Interviewer: The target is the doublecortin domain of mouse Doublecortin domain-containing protein 2C: KTILVYRNGDQFYVGRKFVFSRRRVANFEALLEQLTEQVEVPFGVRRLYTPTRGHPVLGLDALQTGGKYVAAGRERFKKLDYI

The starting minibinder is: SFLDYIDEQEEEGAELLRDANAYAKRAHRTAFRRLRKAVRAGASKAELLALIALIIAEAEKSLIEGEDPDEDIIFAFHVTIEKMKIIYEYLRSQ

The two are predicted to dock like this:
Amino acid sequence: KTILVYRNGDQFYVGRKFVFSRRRVANFEALLEQLTEQVEVPFGVRRLYTPTRGHPVLGLDALQTGGKYVAAGRERFKKLDYI
Amino acid sequence: SFLDYIDEQEEEGAELLRDANAYAKRAHRTAFRRLRKAVRAGASKAELLALIALIIAEAEKSLIEGEDPDEDIIFAFHVTIEKMKIIYEYLRSQ
Repeated sequence: KTILVYRNGDQFYVGRKFVFSRRRVANFEALLEQLTEQVEVPFGVRRLYTPTRGHPVLGLDALQTGGKYVAAGRERFKKLDYI
Repeated sequence: SFLDYIDEQEEEGAELLRDANAYAKRAHRTAFRRLRKAVRAGASKAELLALIALIIAEAEKSLIEGEDPDEDIIFAFHVTIEKMKIIYEYLRSQ
């Protein structure tokens, strides 16, 4: 699967392409760990949100190939024009 | 070396967080990774002191503004702040 990941609160952040498979990413926490290494969130990624409405992504099964998501730490989702 | 000192402080913090949840551990580790990255990049003493102060300020802001009352996560931010203060004073004394 391939997704684009933006950074919460930063409308100028260029979305980062993240490619993963269920063989290499066993669970949602492992995905958040790998995203933390790639997306510069000061204390790591805790949550993913949908970019327009800010709905929380609850697990790997909610992720779609070509999907766009917003990575956040502990703060709330901020409505911005990410895309 | 300074990198060895940083590693020792992170190891002490990680032991305190041994039973904490995944994000608590990730937050602690991420802060130390930021500091090591700057050291390896050749940042000056002044730049490293500024970065440590920034990490502390960001962690304090997260404790005030964070929306997750998770006890382990809050503890991890306190541990991180304490270790960063120790490293700050060490570096300043060099």

Designer: All structures and binding outcomes here are computational predictions, not measurements.

Interviewer: Binder Ile73, in helix 4, rests against target Arg74. With I73K, does the binder become less sticky?

Designer: Yes, it is predicted to be far less sticky, with no reliable placement on the target. The added positive charge probably repels that arginine.

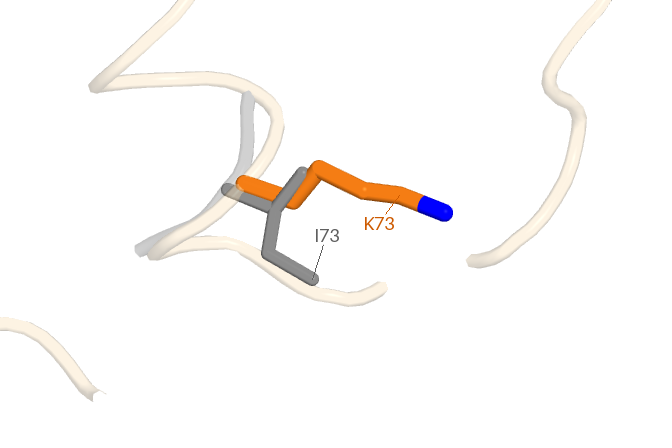
I73K, with the old binder laid onto the new pose, the old side chain gray and the new one orange; target residues, otherwise blue, are too distant to draw. Only one of the repeated predictions is pictured each time, with dashes for its possible hydrogen bonds; the text counts only contacts that most of the models share.

Interviewer: Binder Tyr23, in helix 2, hydrogen-bonds to the target's Phe43 backbone and touches its Val45, Arg46 and Arg74. Binder loop residue Asp68 pairs with target Arg46 and Arg47, and its backbone bonds to Arg74. Where does Y23L with D68E land relative to the starting design?

Designer: Far below it in the predictions, with no dependable pose. Leucine lacks tyrosine's hydroxyl and glutamate may misplace the charge, but either could be responsible.

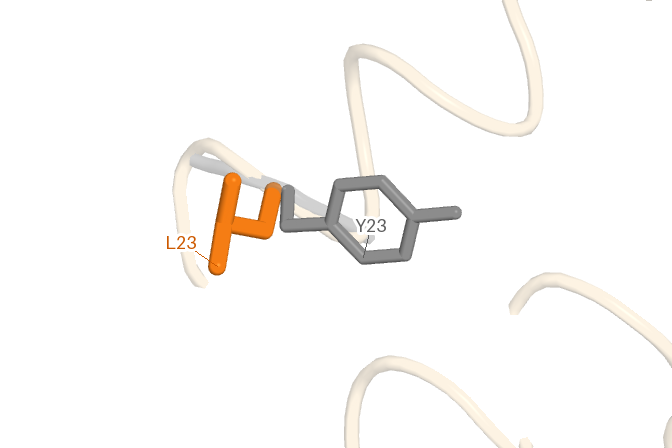
Y23L, with the old binder overlaid on the new pose and no target residue in range.

Interviewer: Binder Ala27, in helix 2, only grazes target Phe43. Which binds more tightly, the A27F mutant or the starting design?

Designer: The starting design, by a wide predicted margin. The mutant finds no convincing fit, perhaps because its ring takes space that target Phe43 needs.

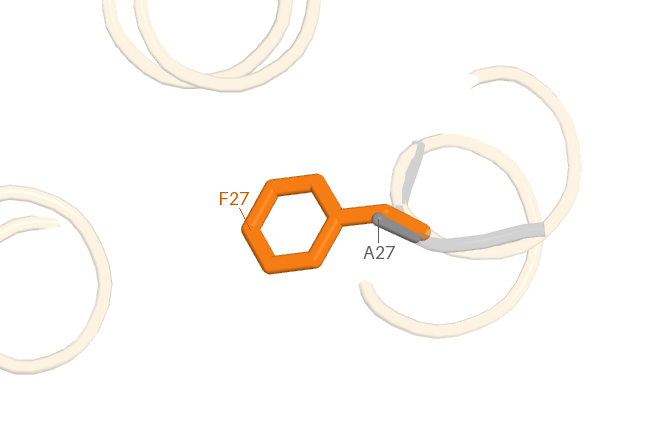
A27F, with the old binder superimposed on the new pose and no target residue nearby.

Interviewer: Binder Arg26, in helix 2, forms salt bridges with the target's Glu29 and Glu33, bonds to its Glu29 and Val45 backbones, and touches Leu32 and Thr36. Is R26N with A27Y, again replacing that alanine, favourable or unfavourable?

Designer: Strongly unfavourable, as modelled, and the pose is uncertain. Short, neutral asparagine cannot keep those salt bridges, and tyrosine may crowd target Phe43. Their effects cannot be separated.

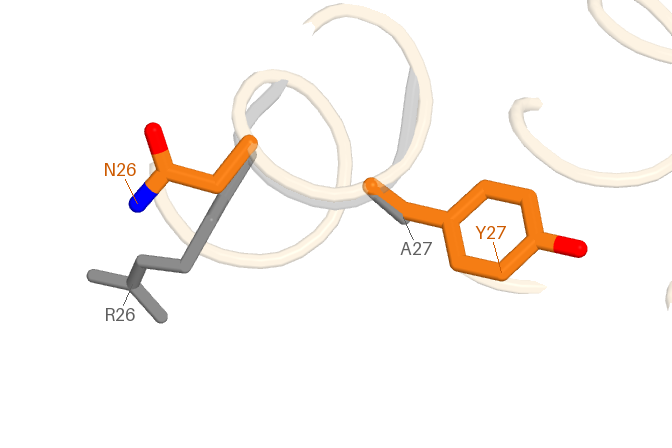
R26N and A27Y, with the old binder laid onto the new pose and no target residue close enough to draw.

Interviewer: Binder Ser62, in helix 3, hydrogen-bonds to target Arg74 through both backbone and side chain. True or false: S62M costs some binding.

Designer: False; it gains predicted binding and becomes the current lead. Methionine keeps the backbone bond and lies against target Phe43 and Glu75. Covering the aromatic ring with a flexible, nonpolar chain plausibly outweighs the losses, which include binder Asp68's salt bridge to target Arg47.

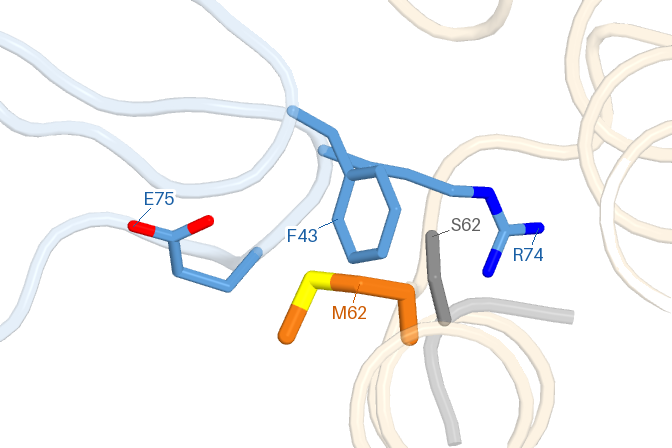
S62M with target Phe43, Arg74 and Glu75.

Interviewer: In binder helix 2, Thr30 touches target Thr36, Phe43 and Gly44, while Ala31 meets Phe43. I need something at least as good as the current lead. Does T30M with A31W clear that bar?

Designer: No, it is predicted to fall far short, and no trustworthy complex emerges. Together, the larger side chains probably overfill the space around target Phe43.

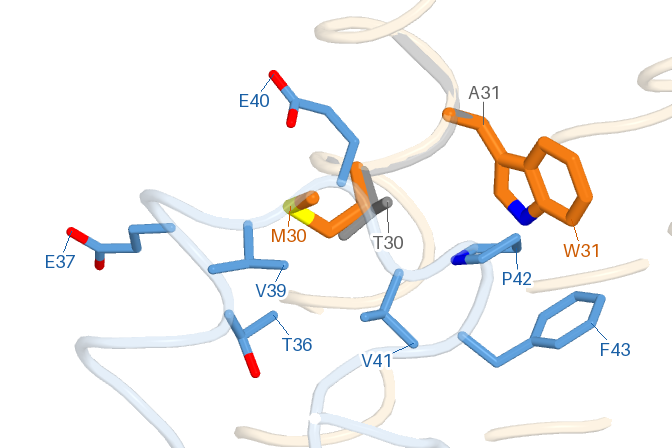
T30M and A31W with target residues including Thr36, Pro42 and Phe43.

Interviewer: Binder loop residue Gly66 just brushes target Arg74. Does G66P make the binder less sticky?

Designer: Yes, less sticky by prediction. Proline still brushes that arginine, but binder Met62 loses its backbone bond to it. The rigid ring may distort the loop, and a new salt bridge from binder Arg33 to target Glu37 apparently fails to compensate.

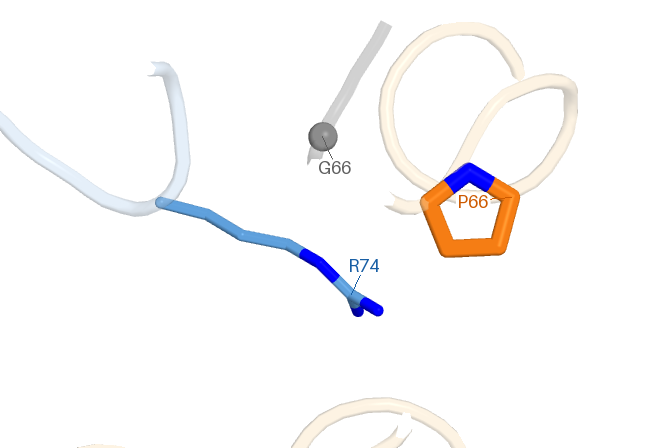
G66P beside target Arg74.

Interviewer: In the current lead, binder Ile73 contacts target Arg46 and Arg74. Where does I73D land?

Designer: Slightly above it in computed binding, so it is carried forward. Aspartate forms salt bridges with both arginines, and binder Asp68 regains target Arg47. Charge complementarity seems to help, consistent with the lysine result, though binder Tyr23 loses some contact with target Phe43 and Gly44.

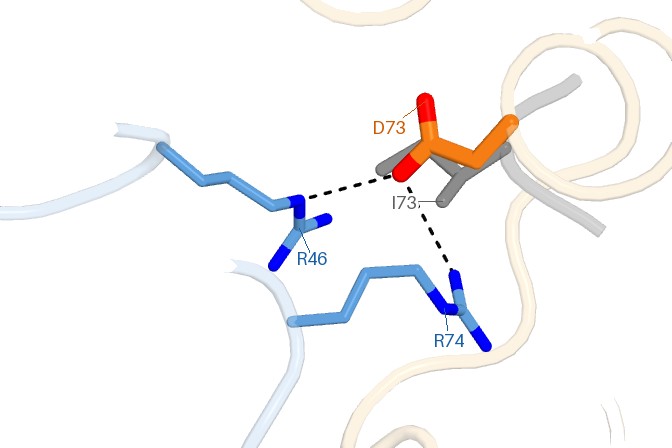
I73D with target Arg46 and Arg74.

Interviewer: Binder Glu58 and Met62, in helix 3, both touch target Phe43, and the methionine's backbone bonds to target Arg74. Which binds more tightly, E58W with M62W or the current lead?

Designer: The current lead is expected to bind far more tightly. The mutant cannot be placed reliably. Paired tryptophans may be too bulky here, though neither is tested alone.

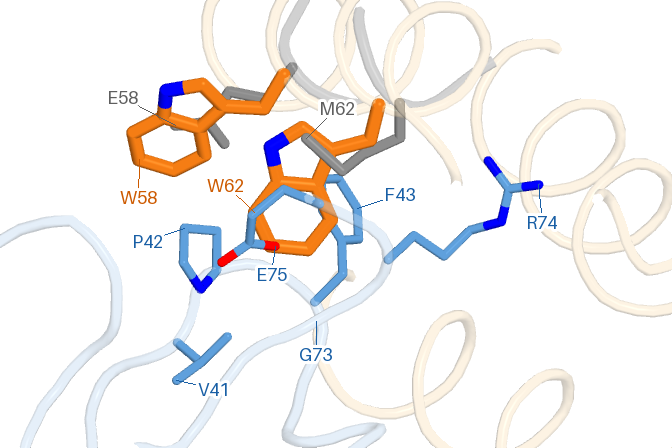
E58W and M62W with target residues including Pro42, Phe43 and Arg74.

Interviewer: Binder Phe32, in helix 2, has no lasting target contact. Is F32M favourable or unfavourable?

Designer: Neither; it looks neutral in the predictions and is not kept. Methionine also makes no consistent contact, which probably explains the tolerance.

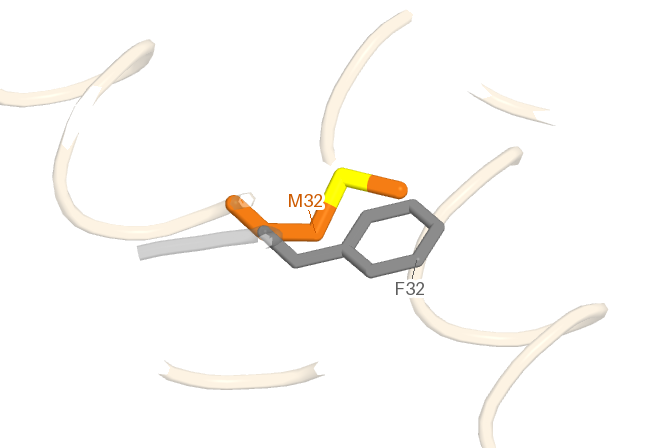
F32M, with no target residue nearby.

Interviewer: Binder loop residue Glu67 hydrogen-bonds to target Tyr49, shares a backbone bond with target Arg74 and touches target Arg76. True or false: E67D costs some binding.

Designer: False; predicted binding is retained, and the current lead stays. The shorter aspartate keeps both arginine contacts but loses the tyrosine bond, which may be dispensable or offset by a new salt bridge from binder Lys37 to target Glu40.

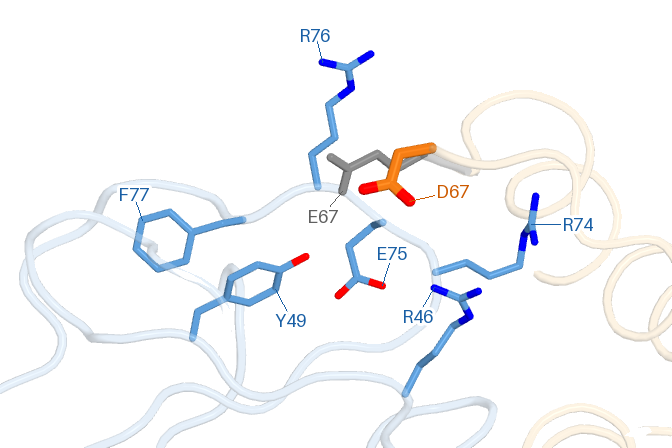
E67D with target residues including Tyr49, Arg74 and Arg76.

Interviewer: Binder Leu51, in helix 3, makes no persistent target contact, while binder Asp73 pairs with target Arg46 and Arg74. Does L51F with D73E at least match the current lead?

Designer: Yes, it is predicted to surpass it by far, and both substitutions are kept. Glu73 retains the salt bridges and now lies against both arginines, while binder Glu67 and Asp68 gain backbone bonds to target Arg46. Glutamate's longer reach may help. Phe51 stays off the target, but could contribute from within the binder, so neither gets sole credit.

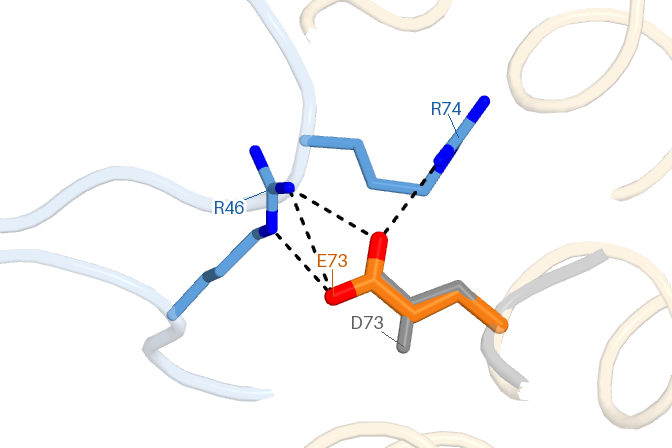
D73E with target Arg46 and Arg74.

Interviewer: Neither binder Tyr5, in helix 1, nor binder Phe32 holds a target contact. Does Y5F with F32M make the binder less sticky?

Designer: No, it is modelled as about equally sticky, so neither is adopted. Both new residues remain outside the interface, presumably why little changes.

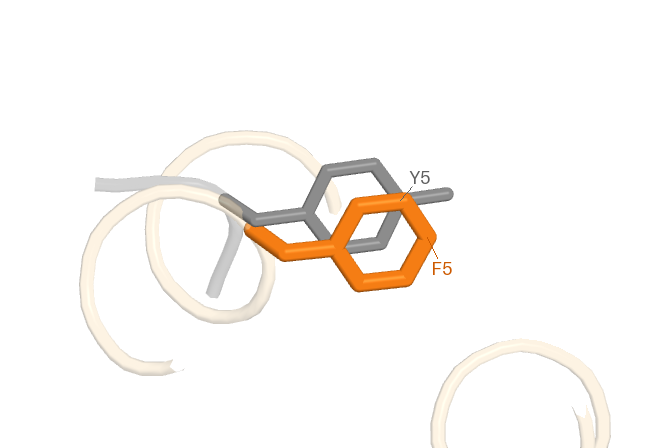
Y5F, with no target residue in range.

Interviewer: Binder Arg26 still pairs with target Glu29 and Glu33 and bonds to the target backbone. Where does R26W land against the current lead?

Designer: Far below it in predicted binding, without a credible pose. Tryptophan is bulky and uncharged. This lone substitution suggests that the acidic patch needs arginine's charge and hydrogen bonding, which also fits the asparagine mutant.

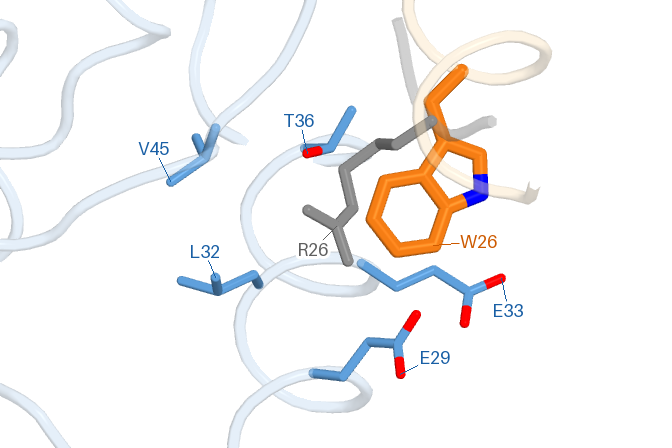
R26W with target Glu29, Leu32, Glu33, Thr36 and Val45.

Interviewer: Binder Arg34, in helix 2, touches target Pro42 and bonds to its backbone, while binder Glu73 pairs with target Arg46 and Arg74. Which binds more tightly, R34D with E73W or the current lead?

Designer: The current lead, by a large computed margin. The mutant's placement is unresolved. Aspartate cannot donate arginine's hydrogen bond and tryptophan cannot form salt bridges, so either loss may matter.

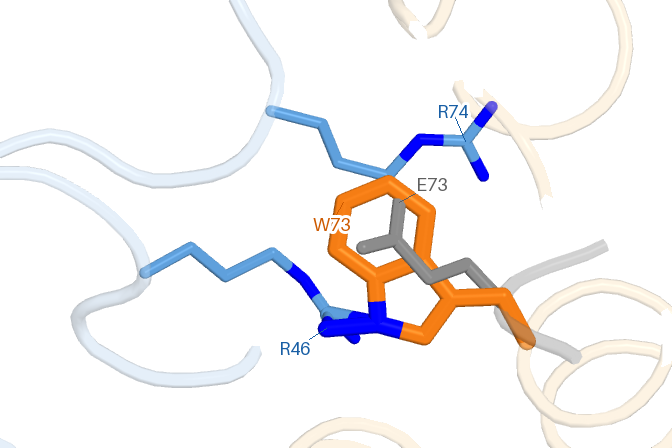
E73W with target Arg46 and Arg74.

Interviewer: Binder Leu16, in helix 1, and Pro69, in the loop, have no regular target contact. Is L16E with P69D favourable or unfavourable?

Designer: Slightly favourable by prediction, so both are kept. Neither new residue engages the target, but binder Glu67 gains salt bridges to target Arg46 and Arg47, and binder Asp68 to Arg46. A more acidic or flexible loop might be the reason, though the contacts do not establish which substitution helps.

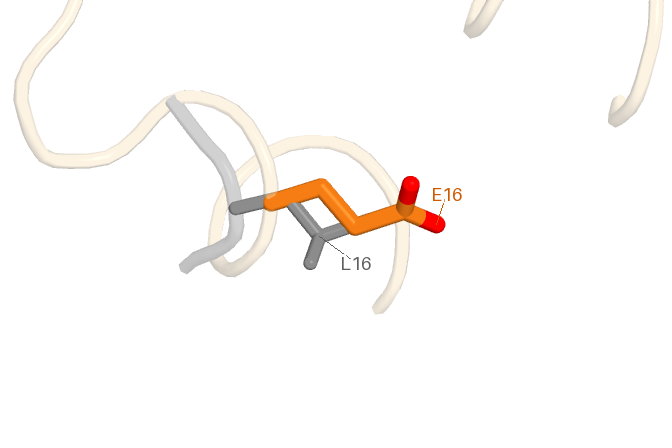
L16E, with no target residue close enough to draw.

Interviewer: Which design is best overall?

Designer: The one carrying L16E, L51F, S62M, P69D and I73E, predicted to bind far better than the start, with a confidently modelled interface: SFLDYIDEQEEEGAEELRDANAYAKRAHRTAFRRLRKAVRAGASKAELLAFIALIIAEAEKMLIEGEDDDEDEIFAFHVTIEKMKIIYEYLRSQ

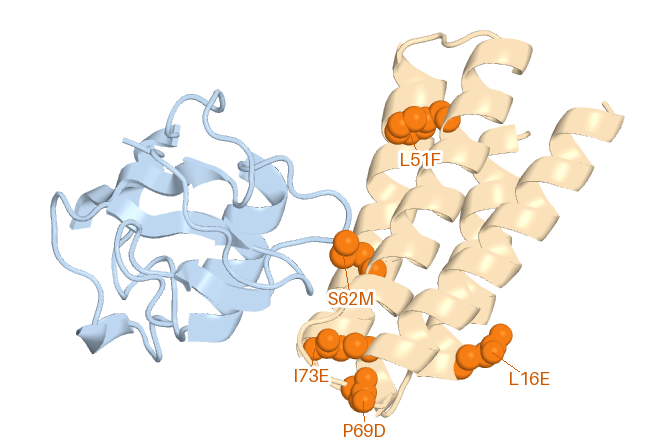
The final complex, with the target pale blue, the binder pale orange and the changed side chains as orange spheres.

Interviewer: What does this target want from a binder?

Designer: The predictions favour a snug pocket around target Phe43, flanked by complementary charges. Binder Tyr23, Ala27, Thr30, Ala31, Ile55, Glu58, Ala59, Met62 and Phe77 line that pocket, with small residues apparently suiting 27, 30 and 31, and flexible methionine suiting 62. Binder Tyr23 and Arg34 supply hydrogen bonds to the nearby target backbone.

Target Glu29 and Glu33 call for positive partners, binder Arg26 supported by Arg29. Target Arg46, Arg47 and Arg74 call for acids at binder positions 67, 68 and 73, with glutamate at 73 in the best design.

The predictions argue against crowding the pocket with large aromatics, replacing binder Arg26, or giving the binder lysine at 73 or proline at 66.